Researcher: How does a small helical binder grip a site made mostly of loops, where positive charges and exposed backbone lie beside a leucine and a tryptophan? The site belongs to an ASCH domain-containing protein from Pseudomonadota.

The target is: MNKRSILTSPLPTKALSIRQPWAWLIVQGFKDIENRTWSTKHRGPTLIHASKGITRQEYEDVADFVRNLNRADFLTGNEAAPIVLPALEELQRGGIVGVATITDCVPSWAARVSQWHMEGQFGFQITDAKALPFVPCKGALGFFDVPADVLAALREHA

The starting minibinder, 64 residues long, is: NNDEFVEIAEEILPELKQMAEVLFEAEDEAEDSDDEDDLEFVLDAMDIVEMLINIVEHYLDDNR

A model of the two together, with the target as the first chain:
């Protein structure tokens, strides 16, 4: 089906590749920081690419981290619903999975601004995250330009 | 000597980008083989190469 959203701005052309399940956590609006060992001046709307590779150990480590966050919310009386990760096999990988806005880059030495900001890493602050229909796309390191055919496919599904 | 280090960075950057291309091919192969040790190696190397590319690009952005 060929659809065009008349209520949204044009899609951005830059993407950032993020490993699952972190990419899912971002596009669903749970995770508001992307951690990197490098800083960036990039700001604004950014496509979220889910990396192809993930080890089962990394998936289980993230599941443990999420479980600890859910427990902390429960123990402090936070009434937010618990985060439930999809199974590893259900996570989409090797393509565009959403869009988000990068608003800031928190220094690696700054006080943590979010439970998602890892000690010793730069934190890219994220707002307005939204899942999009999956479109396969080769990843690249850093912020990269998405090919025109991928952008056309994204516009057709939006 | 700022010019000297800009030239060094300009020599290094294409080598790092070539390494990234090799690592993406290796990622595909490791995923296809379902070998977690090989995949972990590739993913760790990709993280380091990404960091190095960004260090070099940041230096060039500031000094060229």
């Amino acid at each position: 089906m060929n659809k065009r959203s008349i209520l949204t701005s044009p899609l951005p052309t830059k993407a950032l590749s993020i490993r699952q399940p972190w990419a899912w956590l971002i596009v669903q609006g749970f995770k508001d920081i992307e951690n990197r060992t490098w800083s960036t001046k990039h700001r604004g709307p950014t496509l979220i690419h889910a990396s192809k590779g993930i080890t089962r150990q990394e998936y289980e480590d993230v599941a443990d981290f999420v479980r600890n966050l859910n427990r902390a919310d429960f123990l402090t009386g936070n009434e937010a619903a618990p985060i439930v990760l999809p199974a590893l096999e259900e996570l989409q990988r090797g393509g565009i999975v959403g869009v988000a806005t990068i608003t800031d880059c928190v220094p690696s030495w700054a006080a943590r601004v979010s439970q998602w900001h890892m000690e010793g890493q730069f934190g890219f602050q994220i707002t307005d995250a939204k899942a999009l229909p999956f479109v396969p796309c080769k990843g690249a390191l850093g912020f990269f330009d998405v090919p025109a055919d991928v952008l056309a496919a994204l516009r057709e599904h939006a | 000597n700022n010019d000297e280090f800009v030239e060094i960075a300009e020599e290094i950057l294409p080598e790092l980008k070539q390494m990234a291309e090799v690592l993406f091919e290796a990622e595909d192969e490791a995923e296809d083989s379902d070998d977690e040790d090989d995949l972990e190696f590739v993913l760790d190397a990709m993280d380091i190469v990404e960091m190095l590319i960004n260090i070099v690009e940041h230096y060039l952005d500031d000094n060229r």

Modeller: Its two helices face a mixture of polar and greasy groups. All structures and binding effects here are computed, and none is an experimental measurement. Each mutant carries substitutions in the binder and is compared with the reference, the best design so far.

Researcher: Met46 rests against target Leu141. What does Met46→Glu do?

Modeller: It is predicted to diminish binding. Glutamate only grazes that leucine, probably because a charged group is a poor partner for a hydrocarbon side chain.

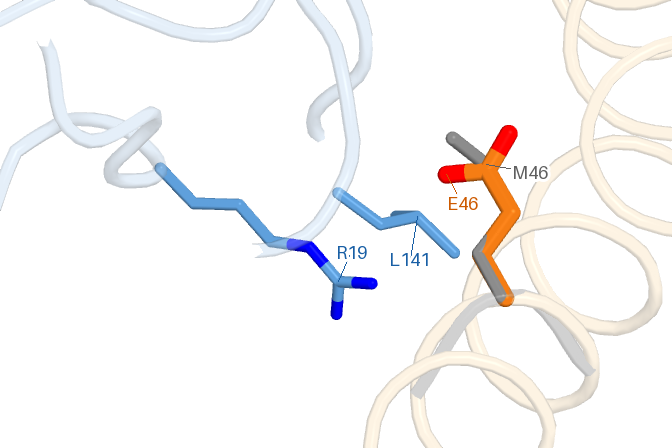
Met46→Glu, with the old side chain in gray, the new in orange, and target Arg19 and Leu141 in blue. In every panel, a dashed line is a polar contact in that particular model; some don't hold up in repeat predictions, and the text doesn't count them.

Researcher: And Asp32→Tyr + Leu39→Val + Asn54→Ile? The aspartate has no steady partner, the leucine touches target Thr55, and the asparagine touches target Trp38.

Modeller: Binding is predicted to diminish greatly, and no reliable bound arrangement emerges. Valine and isoleucine suit helices less well than leucine, but no single substitution can be blamed.

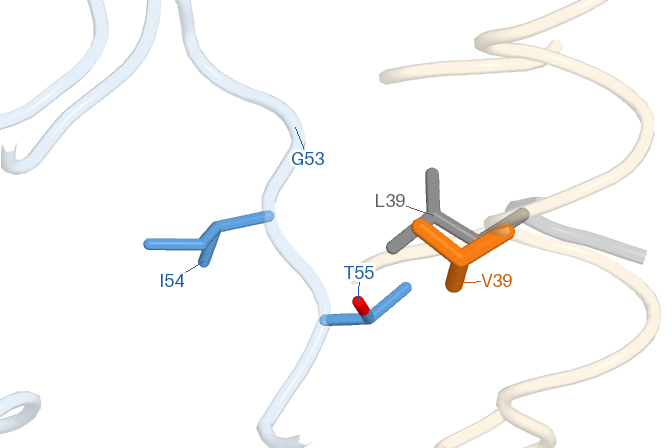
Leu39→Val beside target Gly53, Ile54 and Thr55.

Researcher: What about Ala20→Leu + Phe24→Leu + Glu31→Asn? The alanine meets target Leu141 and the ring covers target Gly139, Ala140 and Leu141. The glutamate touches target Lys52 and Gly53 and pairs with target Arg93.

Modeller: This mutant is predicted to diminish binding sharply. Its placement is uncertain, so crowding at position 20 is only one possible explanation.

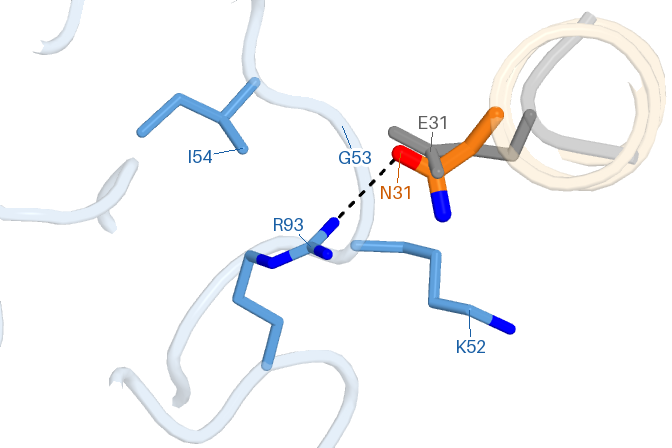
Glu31→Asn with target Lys52, Gly53 and Arg93.

Researcher: Consider Phe24→Tyr + Asp47→Ala + Glu50→Phe. The ring lies on the target's Leu141 loop, and the aspartate pairs with target Arg19. The glutamate pairs with target Arg36 and hydrogen-bonds to target Trp38 and the Gly142 backbone.

Modeller: Together they are predicted to diminish binding greatly, leaving no trustworthy complex. Removing two acids that serve target arginines is a plausible cause.

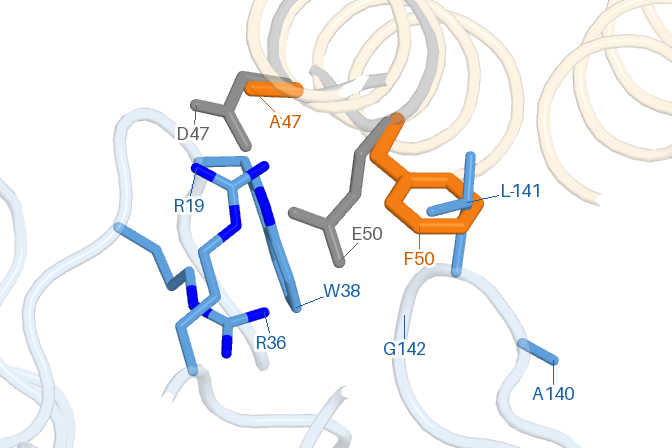
Glu50→Phe + Asp47→Ala, overlaid on the earlier pose, near target Arg19, Arg36 and Trp38.

Researcher: Binder Glu36 lies against target Thr55 and Arg56, hydrogen-bonding to the latter's backbone. How does Glu36→Tyr fare?

Modeller: That substitution alone is predicted to diminish binding severely. The binder cannot be placed with confidence; perhaps the bulky ring cannot reproduce the glutamate's fit against the backbone.

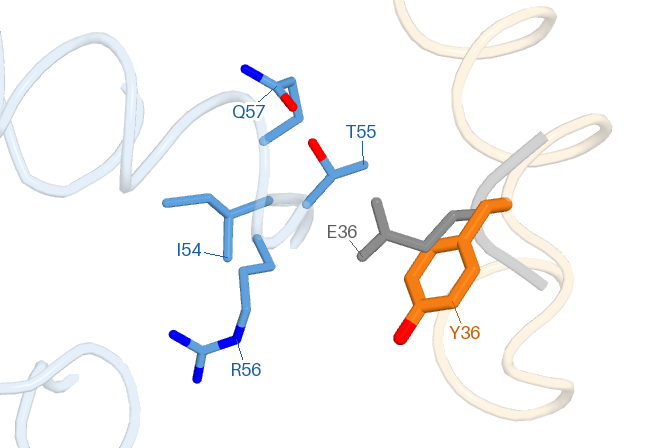
Glu36→Tyr near target Thr55, Arg56 and Gln57.

Researcher: What of Met51→His + Ile55→Thr? The methionine touches target Thr37, while the isoleucine has no lasting target contact.

Modeller: The pair is predicted to boost binding and becomes the reference. Histidine hydrogen-bonds to target Thr37 and also touches target Trp38, while binder Ile53 gains contact with target Leu141. The new hydrogen bond may explain the gain, though the threonine, still without a steady partner, could help indirectly.

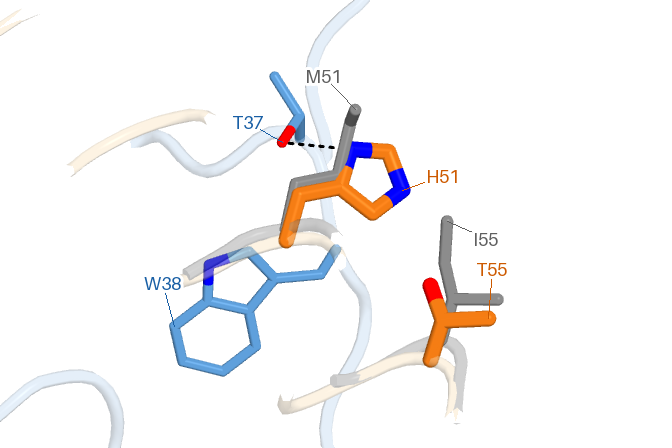
Met51→His + Ile55→Thr with target Thr37 and Trp38.

Researcher: And Glu31→Asp + Leu43→Met + Asn54→His? The glutamate now contacts target Gly53, the Ile54 backbone and Arg93. The leucine meets target Arg19 and Gly53, and the asparagine target Trp38.

Modeller: The combination is predicted to diminish binding greatly. Aspartate keeps the salt bridge but loses the backbone hydrogen bond, methionine adds target Ile54, and histidine stays on the tryptophan. Packing against target Lys52, Leu141 and Gly142 thins elsewhere, suggesting a poorer overall fit.

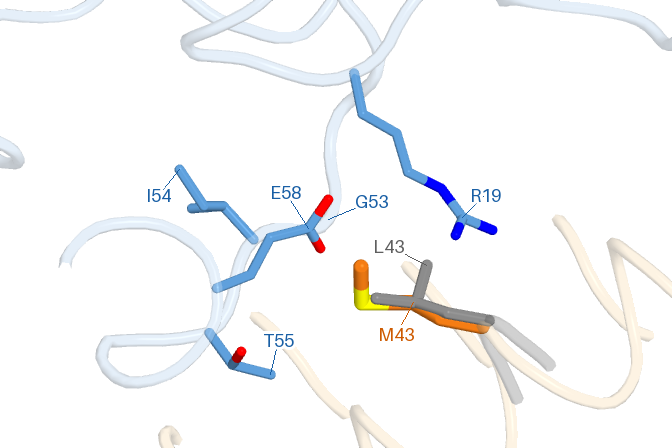
Leu43→Met among target Arg19, Gly53 and Ile54.

Researcher: How about Glu27→Gln + Ile53→Phe? The glutamate hydrogen-bonds to the backbone of target Gly53, and the isoleucine leans on target Leu141.

Modeller: They are predicted to diminish binding. Both new residues keep those partners, but binder Phe24 and Val49 lose target Leu141, and binder His51 trades target Trp38 for a backbone hydrogen bond. The added ring may displace its neighbours around the leucine.

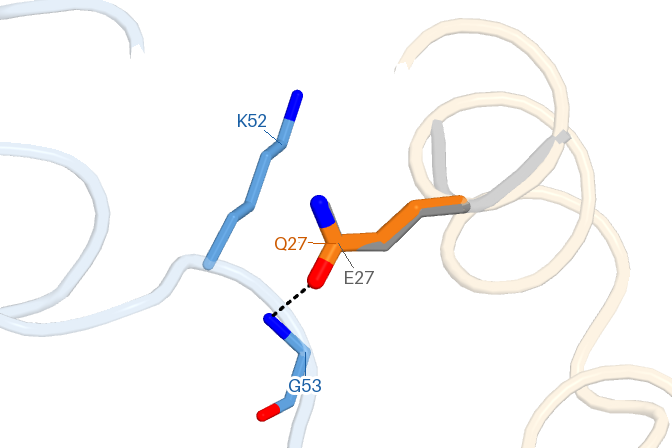
Glu27→Gln beside target Lys52 and Gly53.

Researcher: Binder His58 only brushes target Ser39 and Lys41. What happens with His58→Asn?

Modeller: It is predicted to boost binding and is carried forward. Asparagine hydrogen-bonds to the backbone of target Ser39. The compact amide probably suits that spot better than a ring, outweighing some lost packing on target Lys52 and Trp38.

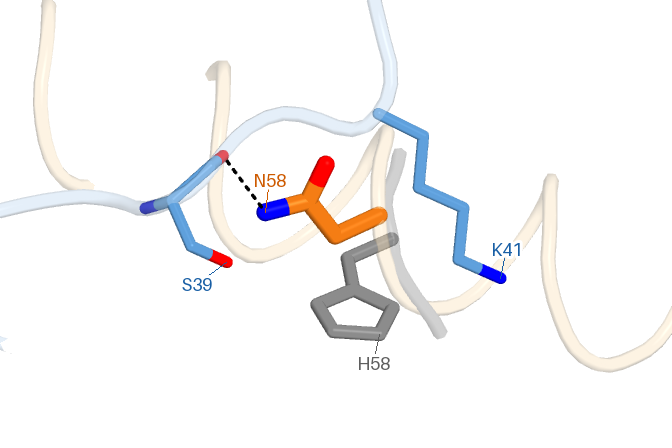
His58→Asn with target Ser39 and Lys41.

Researcher: And Glu7→Lys, where the glutamate has no steady target contact?

Modeller: Predicted binding is essentially unchanged, so the reference stays. Lysine finds no partner either, presumably lying too far away for its charge to matter.

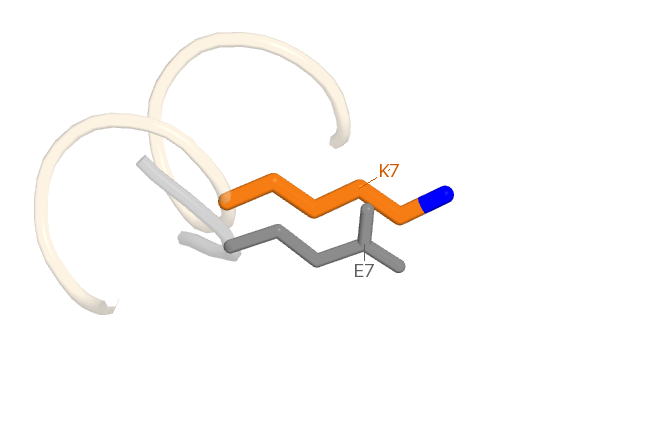
Glu7→Lys, with no target residue close enough to draw.

Researcher: Take Leu39→Glu + Glu40→Tyr + Asp62→Glu. The leucine sits on target Thr55, the glutamate skims it, and the aspartate pairs with target Lys41.

Modeller: This set is predicted to diminish binding steeply, with no dependable placement. A charge in the leucine's packing spot might be costly, but its effect is not isolated.

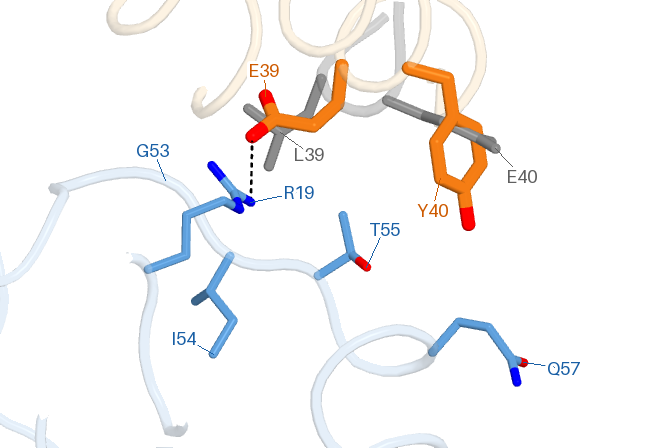
Leu39→Glu + Glu40→Tyr near target Ile54, Thr55 and Gln57.

Researcher: What does Phe24→Leu do alone? The ring spans target Gly139, Ala140 and Leu141.

Modeller: Binding is predicted to stay about level, and the reference keeps phenylalanine. Leucine still covers the glycine and alanine, so an aromatic ring seems unnecessary. That points toward the other substitutions, or their combination, in the earlier mutant containing Phe24→Leu.

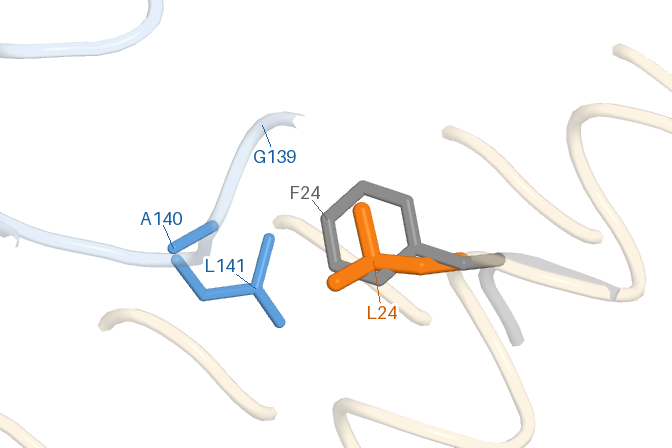
Phe24→Leu against target Gly139, Ala140 and Leu141.

Researcher: And Ala20→Gly + Glu31→Arg + Met46→Ala? The alanine touches target Leu141, the glutamate pairs with target Arg93, and the methionine now just grazes target Arg19 and Leu141.

Modeller: These are predicted to diminish binding greatly. The binder shifts, and the new arginine pairs with target Glu58 but approaches the positive target Arg19. The new alanine touches target Leu141, which glycine scarcely reaches, and binder Glu27 loses its backbone hydrogen bond. Repulsion and a more flexible helix may both contribute.

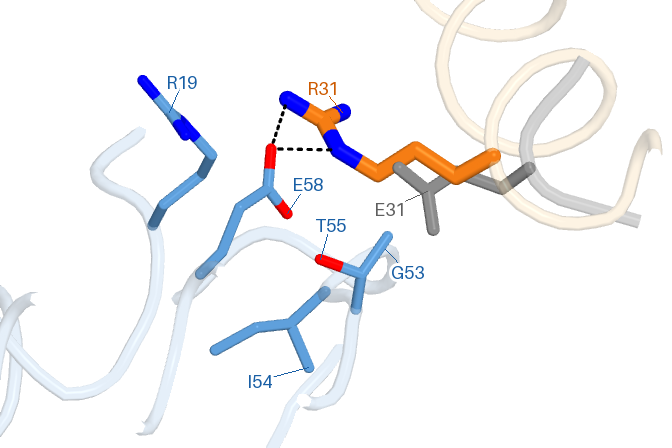
Glu31→Arg, with the old binder overlaid on the new pose, near target Arg19 and Glu58.

Researcher: What about Glu31→Gln + Glu36→Arg? The first acid pairs with target Arg93; the second holds target Thr55 and Arg56.

Modeller: Binding is predicted to diminish sharply. Glutamine swaps the salt bridge for a hydrogen bond to the target Ile54 backbone, while arginine only skims target Thr55 and Gln57. Given Glu36→Tyr, losing the backbone grip at position 36 is the likelier cause.

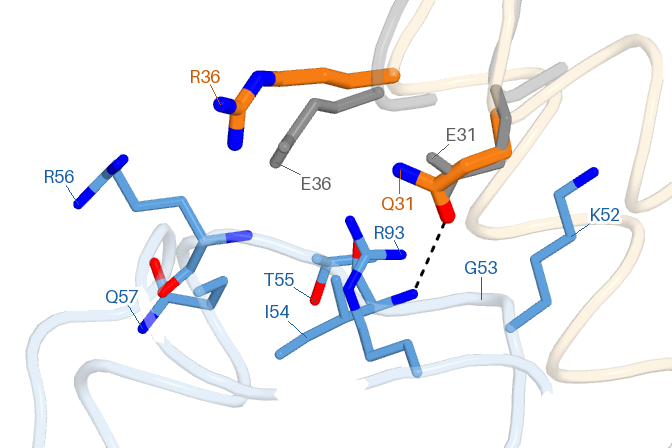
Glu31→Gln + Glu36→Arg with target Ile54, Thr55, Arg56 and Arg93.

Researcher: Consider Glu50→Gln + His51→Arg + Ile53→Val. The glutamate links target Arg36, Trp38 and Gly142, the histidine bonds to target Thr37, and the isoleucine touches target Leu141.

Modeller: The trio is predicted to diminish binding greatly, and the complex is poorly defined. Removing an acid and adding a positive charge near target Arg36 plausibly spoils the charge match.

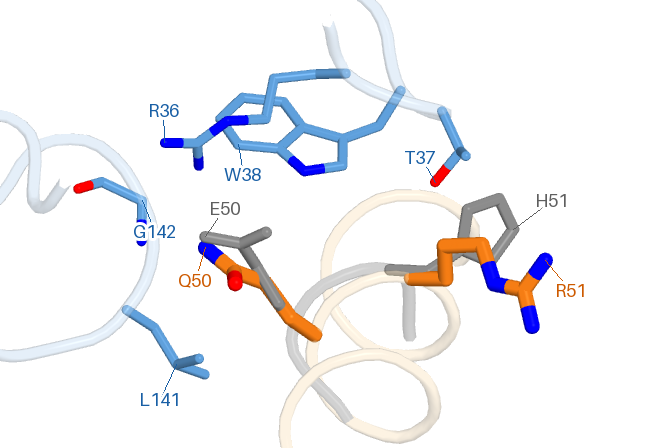
Glu50→Gln + His51→Arg near target Arg36, Thr37 and Trp38.

Researcher: And Ile12→Val + Glu31→Ile + Leu43→Met? The isoleucine has no steady partner, the glutamate pairs with target Arg93, and the leucine meets target Arg19 and Gly53.

Modeller: This mutant is predicted to boost binding and becomes the reference. Valine stays off the interface, the new isoleucine rests on target Lys52, and methionine keeps the leucine's contacts while reaching target Ile54. Extra nonpolar contact may outweigh the lost salt bridge. Yet Leu43→Met also appears in a much poorer mutant, so it cannot take the credit alone.

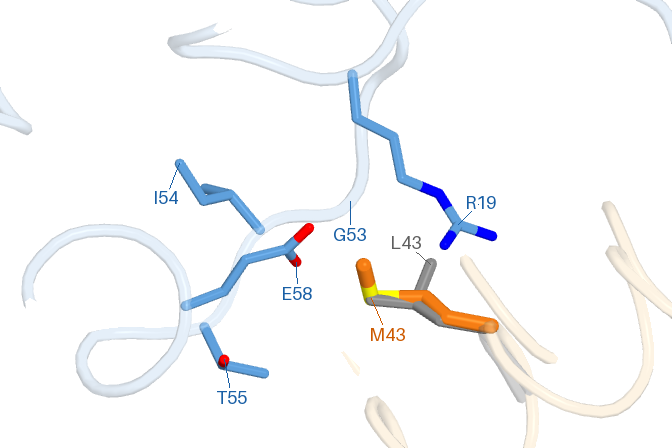
Leu43→Met beside target Arg19, Gly53 and Ile54.

Researcher: How does Phe24→Tyr + Glu27→Ile + Glu50→Leu fare? The ring covers the target's Leu141 loop, the first acid bonds to target Gly53, and the second to target Arg36, Trp38 and Gly142.

Modeller: It is predicted to diminish binding severely, with no settled position on the target. Hydrocarbon side chains cannot replace those polar bonds, which probably accounts for much of the loss.

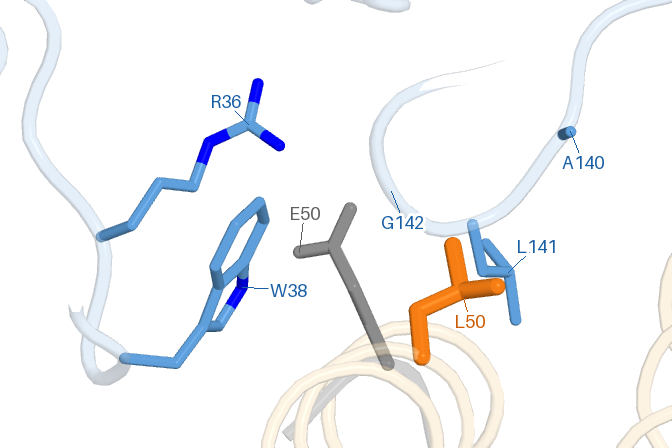
Glu50→Leu, overlaid on the earlier pose, near target Arg36, Trp38 and Gly142.

Researcher: What of Phe24→His + Met43→Leu + His51→Met? The phenylalanine covers that same loop, the methionine reaches target Arg19, Gly53 and Ile54, and the histidine bonds to target Thr37.

Modeller: They are predicted to diminish binding. The new histidine hardly meets the loop, leucine loses target Ile54 and the hydrogen bond to target Arg19, and methionine touches target Thr37 without hydrogen bonding. Any of these losses could matter.

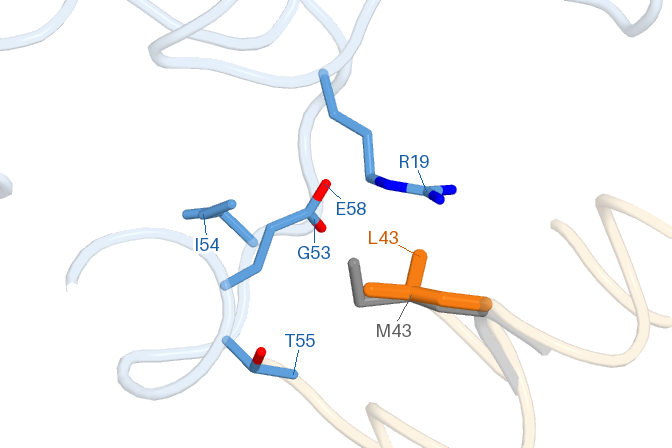
Met43→Leu with target Arg19, Gly53 and Ile54.

Researcher: And Glu27→Ser + Glu50→Lys? The first acid holds the target Gly53 backbone, and the second ties together target Arg36, Trp38 and Gly142.

Modeller: The pair is predicted to diminish binding greatly, and no convincing complex results. Lysine would likely repel the arginine, and it cannot accept the glutamate's hydrogen bonds.

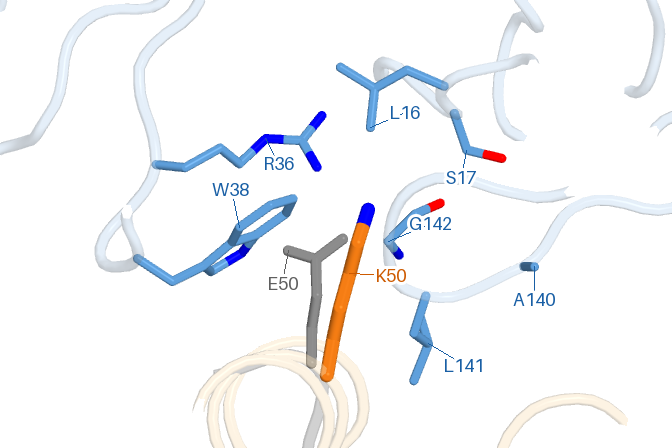
Glu50→Lys, overlaid on the earlier pose, beside target Arg36, Trp38 and Gly142.

Researcher: Which design comes out best overall?

Modeller: The one carrying Ile12→Val + Glu31→Ile + Leu43→Met + Met51→His + Ile55→Thr + His58→Asn. Together these are predicted to boost binding greatly over the start, with a confidently modelled interface.

Its sequence is: NNDEFVEIAEEVLPELKQMAEVLFEAEDEAIDSDDEDDLEFVMDAMDIVEHLINTVENYLDDNR

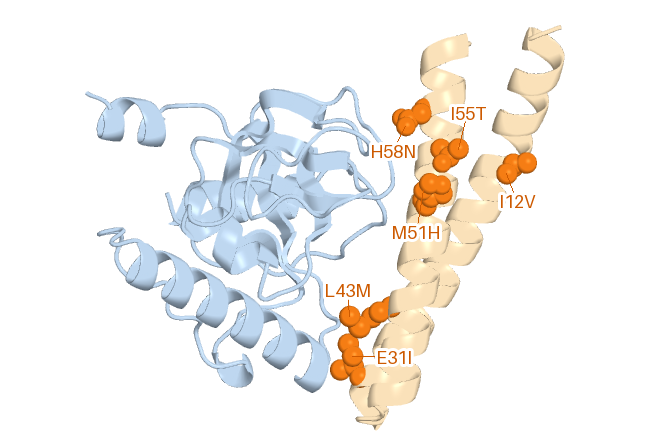
The final complex, with the target pale blue, the binder pale orange, and side chains that differ from the start as orange spheres.

Researcher: So what does this target want from a binder?

Modeller: The predictions favor acids facing its positive charges. Binder Glu21, Asp28, Asp47, Glu50 and Asp62 pair with target Lys138, Lys52, Arg19, Arg36 and Lys41, respectively. They also favor polar side chains that reach exposed loop backbone: binder Glu27, Glu36, His51 and Asn58 bond to target Gly53, Arg56, Thr37 and Ser39, in that order.

Nonpolar contacts complete the modelled interface. Binder Ala20, Phe24, Met46, Val49 and Ile53 surround target Leu141, with leucine tolerated at position 24. Binder Ile31, Leu39 and Met43 line the target stretch from Lys52 to Thr55, and in that setting the salt bridge to target Arg93 appears dispensable.

The clearest things to avoid, judging by single substitutions, are an acid at binder position 46 and a bulky ring at 36. The predictions also favor keeping binder Glu50, since every mutant that replaces it fares far worse, although each carries other substitutions too.